# Substitutions in a minibinder against a Bacillales anti-sigma factor antagonist

The target, an anti-sigma factor antagonist from Bacillales: MNIQVEEIGGVTIIPLEGRLDGNNAGVAEGVFLGLFAEGKGTFVFDFSELQYISSAGLRVVLVAAKKLRASKGRMICANLAEQVYDVFEMSGFTSILEIAGTKEEALAKLQAGA

The starting minibinder, 66 residues long: MSLLEKGFLRFLARKTRTLAELIRKRDYKRAKEVAEYIGKMAKLFEPIEEFFNDDKVREFMEEFAR

The predicted pose of the binder on its target:
Amino acid sequence: MNIQVEEIGGVTIIPLEGRLDGNNAGVAEGVFLGLFAEGKGTFVFDFSELQYISSAGLRVVLVAAKKLRASKGRMICANLAEQVYDVFEMSGFTSILEIAGTKEEALAKLQAGA
Amino acid sequence: MSLLEKGFLRFLARKTRTLAELIRKRDYKRAKEVAEYIGKMAKLFEPIEEFFNDDKVREFMEEFAR
Repeated sequence: MNIQVEEIGGVTIIPLEGRLDGNNAGVAEGVFLGLFAEGKGTFVFDFSELQYISSAGLRVVLVAAKKLRASKGRMICANLAEQVYDVFEMSGFTSILEIAGTKEEALAKLQAGA
Repeated sequence: MSLLEKGFLRFLARKTRTLAELIRKRDYKRAKEVAEYIGKMAKLFEPIEEFFNDDKVREFMEEFAR
């Protein structure tokens, strides 16, 4: 699990790759929580390289959403592959999370809301 | 209807519309692939329901669903 965090214009980008499951969900959660503790409040989770997500992965996304909602921050999930999007849809996440087709679209939305 | 039931039904409705369009076009090869994919993804209904049976998860989702 290798997460190369980017910063673009006040937005923190967390790229996820491979599988987000019980073997690596803790690493992804730790990266988010560390950035959140540093005061980061606007996030893009970039799913462009992610092929699989389990319930452990869904829980990480929920932790981030809850933390950001409580702090008046914001997150957008971008670049979801069809299978990952379908898991989000089946889980009800598409009704509660902001989702964008691309990272660029997500950044534009976050800048428009600033 | 629960947020979970809505999610399952939205997935099925969307894929069923795709399947119907492929049948209308007589693209039976892709229609078969979509049907097989629905079956594959349906294996996730029970694990996702188990995820939502966690009271903390359900509480979070309900807070966001307003």

The site is mostly helical. On the target, a hydrophobic middle (L58, L62, M90, F93, I96) lies between an acidic edge (E82, D86, E89) and a basic one (R59, K66, R69). The binder's first helix follows the acidic edge, its second crosses the middle, and its third reaches the basic side. All structures and effects on binding are computed, not measured, and may be mistaken.

Each trial modifies the reference, meaning the best design so far, initially the starting sequence.

## Trial 1: G7M + K40R + V57E

Binder G7 grazes target E89 and M90, binder K40 grazes target Q83, and binder V57 rests on target L62. The variant ranks far lower. The model cannot place it with confidence, so there are no contacts to explain the drop.

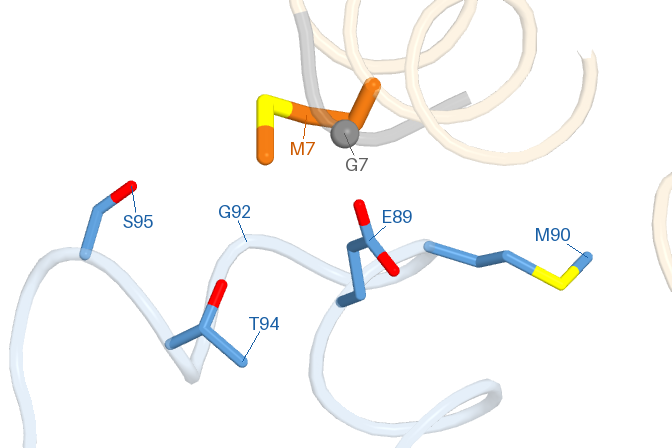
G7M near target E89, M90 and G92, with the old side chain gray, the new one orange and target residues blue. Only one of the repeated predictions is pictured each time, with dashes for its possible hydrogen bonds; the text counts only contacts that most of the models share.

## Trial 2: F11R + M61L + F64I

In the binder, F11 covers target D86, E89 and M90, while M61 and F64 converge on target I96. By the model, this design is much less likely to bind. No reliable pose emerges, perhaps because packing changes at both ends of the interface together.

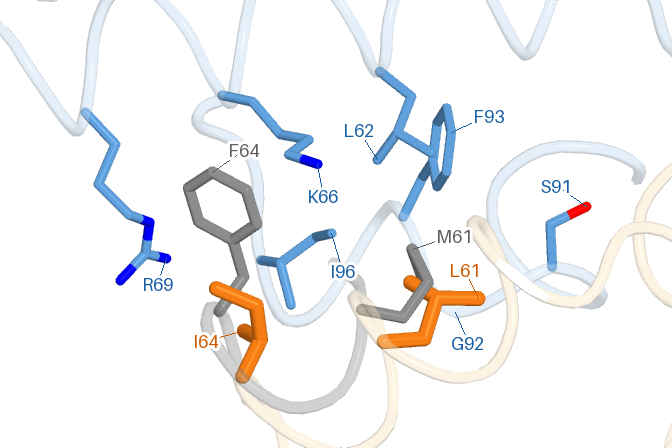
M61L + F64I beside target L62, R69, F93 and I96.

## Trial 3: M41Y + F60W

Binder M41 lies against target Q83 and M90, and binder F60 against target L62 and K66. Enlarging both ranks far lower. The tryptophan adds target V63, but the tyrosine finds no lasting partner. New contacts further along the binder's second helix suggest that it shifts to accommodate the bulk.

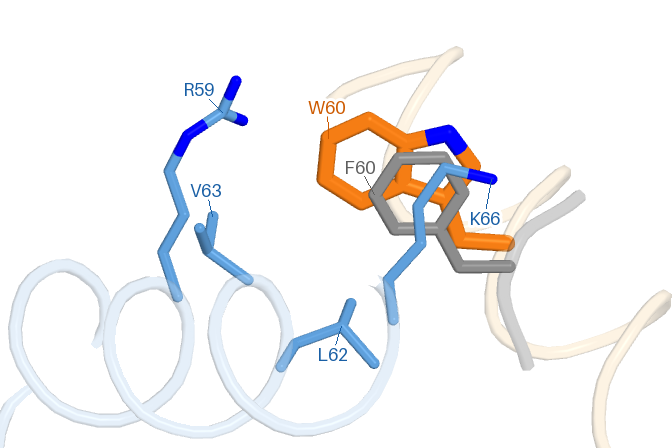
F60W with target L62, V63 and K66.

## Trial 4: F11Y + F45K

Both binder phenylalanines touch target M90, and F11 also meets target D86 and E89. The result falls far below the reference. The tyrosine keeps its partners, but the lysine only skims target M90, which binder L44 also releases. A thinner hydrophobic cover over that methionine is a plausible cost.

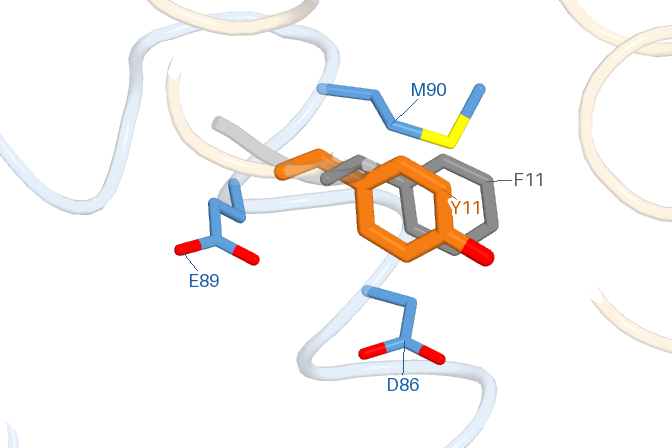
F11Y against target D86, E89 and M90.

## Trial 5: R10V + F11N + F51H

Binder R10 hydrogen-bonds to target S95, binder F11 covers target M90, and binder F51 sits among target L58, L62 and F93. Predicted binding becomes much less likely. The pose is uncertain, and the loss cannot be assigned to any one substitution.

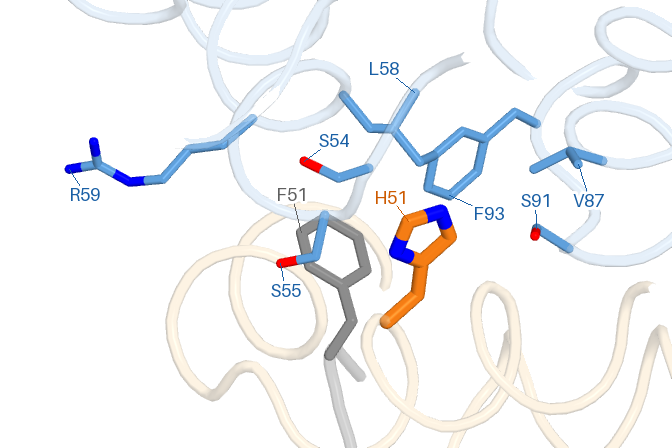
F51H among target S55, L58, R59 and F93.

## Trial 6: G7D + F11W + F64I

Binder G7 and F11 face target E89 and M90, the glycine only loosely, while binder F64 meets target A65, R69 and I96. This combination ranks far lower. All the new residues make contact, with the tryptophan hydrogen-bonding to target D86. However, binder L44 and F45 come off target M90, possibly displaced by the larger ring.

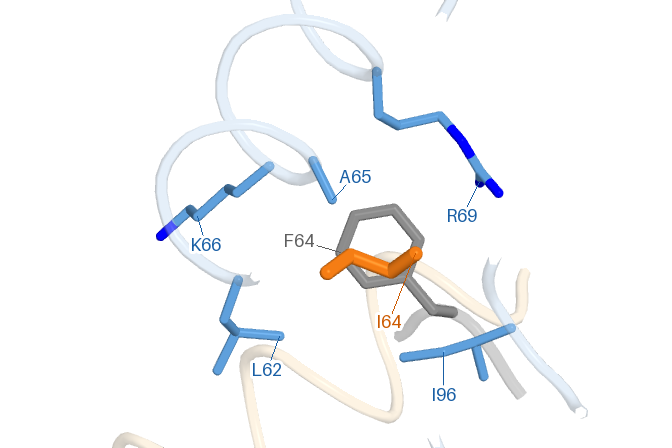
F64I near target A65, K66, R69 and I96.

## Trial 7: Y28F + F64M

Binder Y28 has no stable target partner, and binder F64 leans on target A65, R69 and I96. The ranking is essentially unchanged, and the reference stays. The methionine retains target R69 and I96, so a ring seems dispensable here. Binder L44 and F45 lose target M90 in this variant too, a warning against reading much into that loss alone.

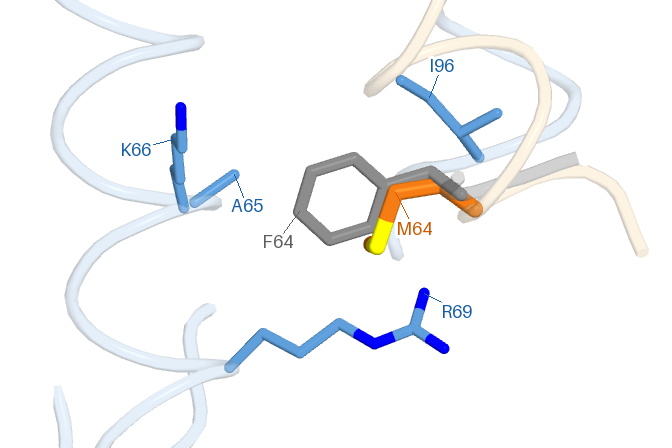
F64M beside target A65, R69 and I96.

## Trial 8: L44V + F52E

On the binder's second helix, L44 touches target M90 and F52 touches target S91. The model finds the pair much less likely to bind. The valine still reaches target M90, whereas the glutamate holds nothing, which points tentatively to the missing phenylalanine.

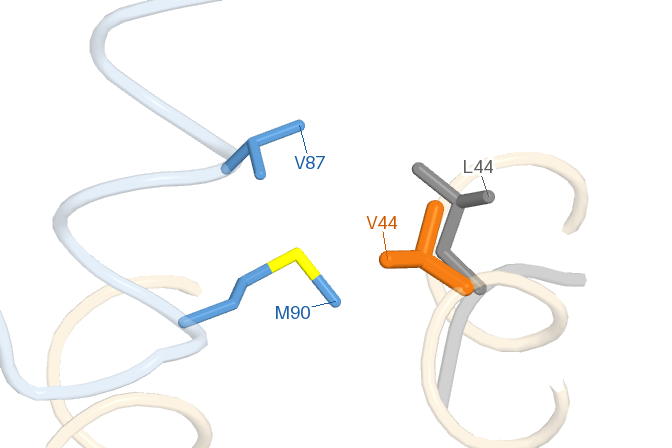
L44V next to target V87 and M90.

## Trial 9: L44Q + V57A + F64D

These hydrophobic binder residues contact target M90, L62 and I96, respectively. Their replacement ranks lower. The aspartate forms a salt bridge with target R69, but the glutamine and alanine make only glancing contacts. The ion pair probably fails to repay the lost packing.

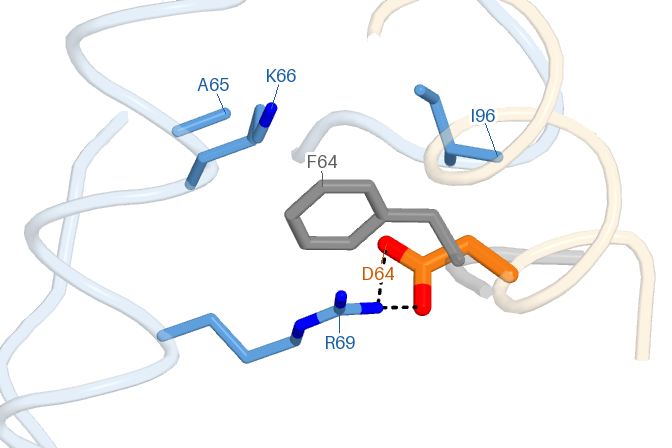
F64D with target K66, R69 and I96.

## Trial 10: R14Q + A65Y

Binder R14 rests on target Y85 and forms salt bridges with D86 and E89, while binder A65 brushes target I96. The design is less likely to bind, by the model. The glutamine merely grazes target D86 and the tyrosine target S95, leaving the lost salt bridges as the likeliest cause.

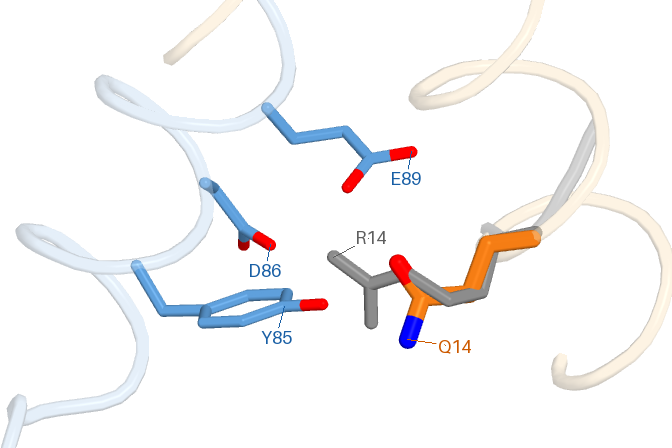
R14Q facing target Y85, D86 and E89.

## Trial 11: R10K + Y37W + I48V

Binder R10 and Y37 hydrogen-bond to target S95 and D86, respectively, and binder I48 lies on target M90 and S91. The set ranks far lower. The tryptophan and valine preserve those contacts, but the lysine loses the bond to target S95 and the binder's second helix repacks. Several small disturbances may add up.

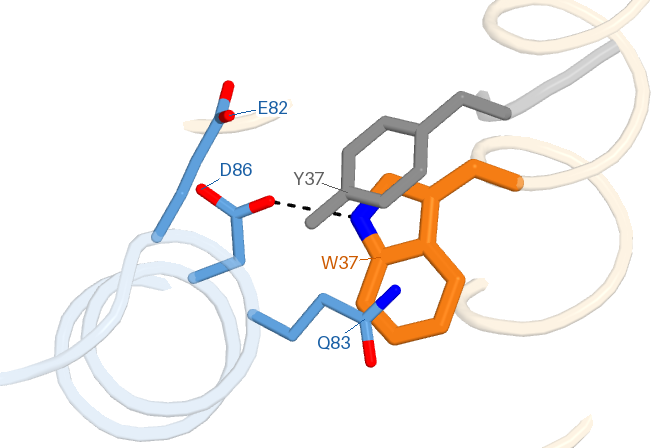
Y37W near target E82, Q83 and D86.

## Trial 12: G7N + F60W + F64W

Binder G7 skims target E89 and M90, while binder F60 and F64 lie along the target helix from L62 to R69. The variant lands far below the reference. The asparagine hydrogen-bonds to the target backbone and both tryptophans pack, although binder R10 slips off target E89. The contacts do not readily explain so large a drop.

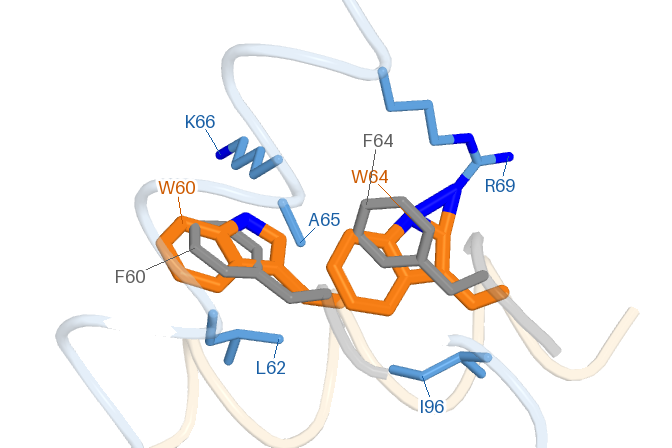
F60W + F64W along target L62, A65, K66 and R69.

## Trial 13: F11Y + Y37R + R66E

Binder F11 and Y37 both touch target D86, the latter with a hydrogen bond, and the binder's terminal R66 has no regular partner. This one ranks lower. Binder Y11 keeps the packing and E66 stays free, but R37 scarcely reaches target D86. An opposite charge nearby seems a poor substitute for a well-placed tyrosine.

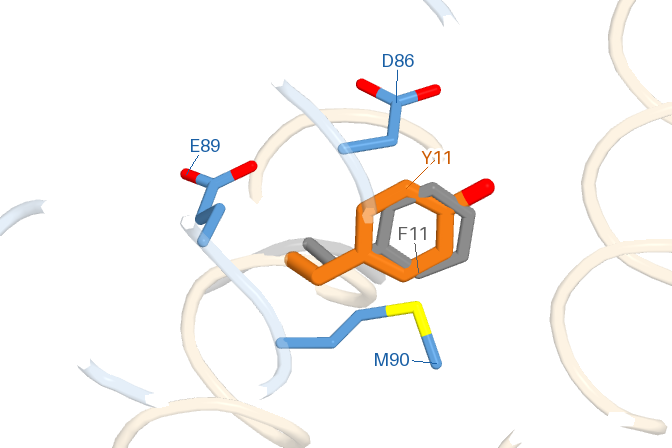
F11Y over target D86, E89 and M90.

## Trial 14: G7N + M61R

Binder G7 lightly touches target M90, and binder M61 nestles among target L62, G92, F93 and I96. The model rates binding much less likely. The asparagine packs against target M90, but the arginine abandons the hydrophobic patch, presumably because burying a charge there is costly.

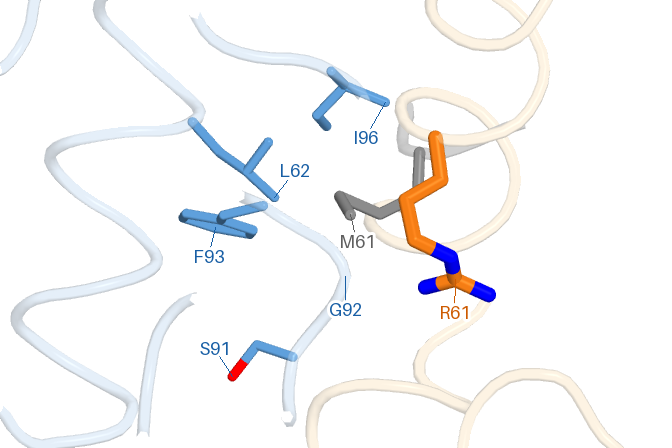
M61R with target L62, S91, F93 and I96.

## Trial 15: Y37I + V57S + E63I

Binder Y37 bonds to target D86, binder V57 rests on target L62, and binder E63 brushes target R69. Together the substitutions rank far lower. The serine gains a hydrogen bond to target R59, but binder I37 cannot make one to target D86, which may account for part of the fall.

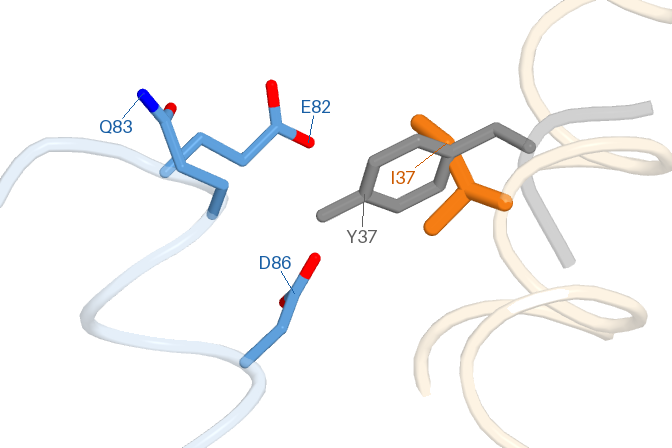
Y37I beside target E82, Q83 and D86.

## Trial 16: F11V + F52G

Binder F11 covers target D86, E89 and M90, and binder F52 meets target S91. Without these rings the design ranks far lower. The valine keeps the same neighbors, while the glycine has no target partner and binder M41 loses its contacts. Glycine may both leave a cavity and loosen the second helix.

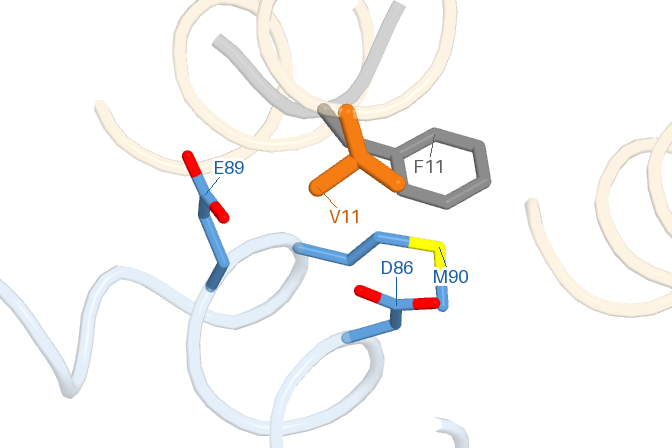
F11V at target D86, E89 and M90.

## Trial 17: F51E + F64M

Binder F51 contacts target S55, L58, R59, L62 and F93, and binder F64 contacts target A65, R69 and I96. This pair ranks higher and becomes the reference. The glutamate forms a salt bridge with target R59 and a hydrogen bond with target S55. Meanwhile binder F52 takes over target L58, L62 and F93, so the hydrophobic patch stays covered as a charge is paired. The methionine keeps target R69 and I96. Since F64M made little difference alongside Y28F, F51E is the likelier contributor, though it is not tested alone.

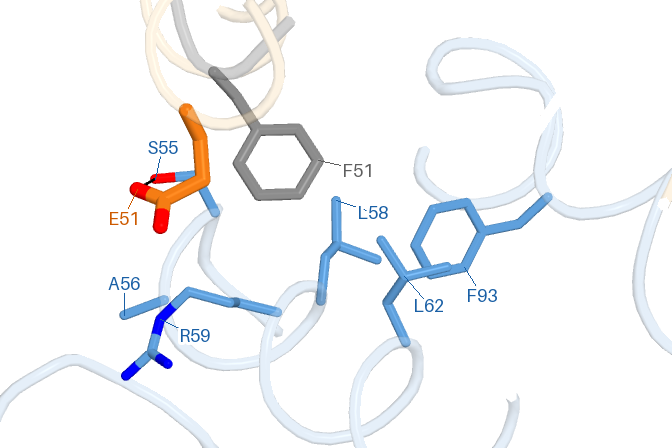
F51E among target S55, L58, R59, L62 and F93.

## Trial 18: L3T + K32E + V57D

In the new reference, binder L3 only skims target G92, S95 and I96, binder K32 has no lasting contact, and binder V57 just grazes target L62. By the model the variant is more likely to bind, and all three substitutions carry forward. The aspartate forms salt bridges with target R59 and K66 while touching L62, the threonine settles on target G92, and binder E32 remains free. Charge pairing is an attractive explanation, but the three effects cannot be separated.

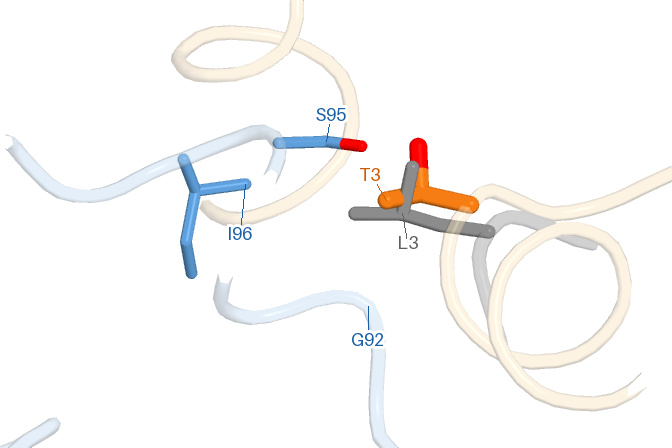
L3T near target G92, S95 and I96.

## Trial 19: R14E + A42R

Binder R14 pairs with target D86 and E89, and binder A42 lightly touches target M90. The result ranks far lower, so the reference stands. The arginine finds no partner, and the glutamate sits close to target E89, probably turning attraction into repulsion. This agrees with the milder loss in the trial containing neutral R14Q.

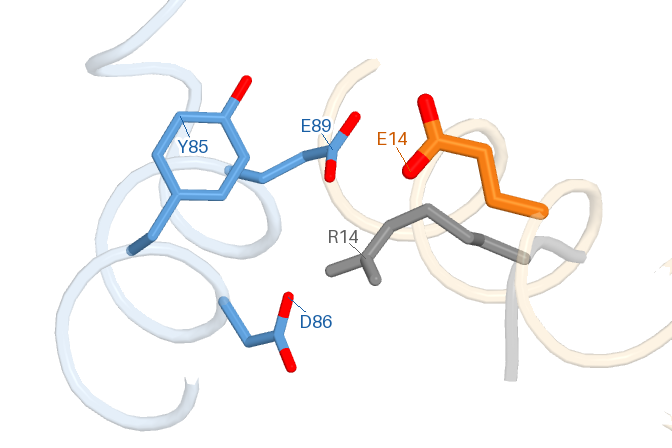
R14E facing target Y85, D86 and E89.

## The final design

The best design carries L3T + K32E + F51E + V57D + F64M: MSTLEKGFLRFLARKTRTLAELIRKRDYKRAEEVAEYIGKMAKLFEPIEEEFNDDKDREFMEEMAR

It ranks far higher than the start, and its interface is predicted with confidence.

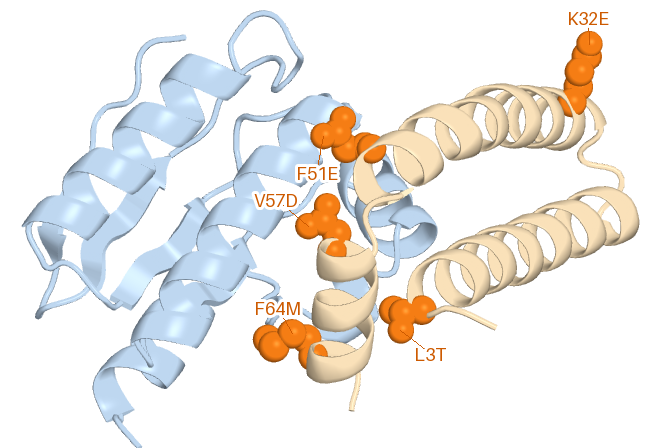
The final complex, with the target pale blue, the binder pale orange and side chains that differ from the start as orange spheres.

## What this target wants from a binder

The predictions favor a hydrophobic center with complementary charges on either side, though every trial combines substitutions, so individual preferences are inferred. At the acidic edge, they favor basic residues at binder positions 14 and 15 to pair with target E82, D86 and E89. Binder Y37 and R10 add hydrogen bonds to target D86 and S95. At the basic edge they favor carboxylates: binder E51 and D57 share target R59, D57 also reaches target K66, and binder E63 pairs with target R69.

In between, the preferred side chains are nonpolar. Binder F8, F11 and M41 surround target M90, while binder I48, F52, F60 and M61 cover the patch formed by target L58, L62, F93 and I96. Methionine suffices at binder position 64.

Designs fare worse in the model when they remove the positive charge at binder position 14, replace F11 or Y37, strip the ring from F52, or put a charge at 61. Every variant that adds tryptophan or replaces binder G7 also ranks far lower, even when it gains contacts. Trading a hydrophobic residue for a charged one looks most promising where an opposite charge is within reach and a neighbor can keep the hydrophobic surface covered.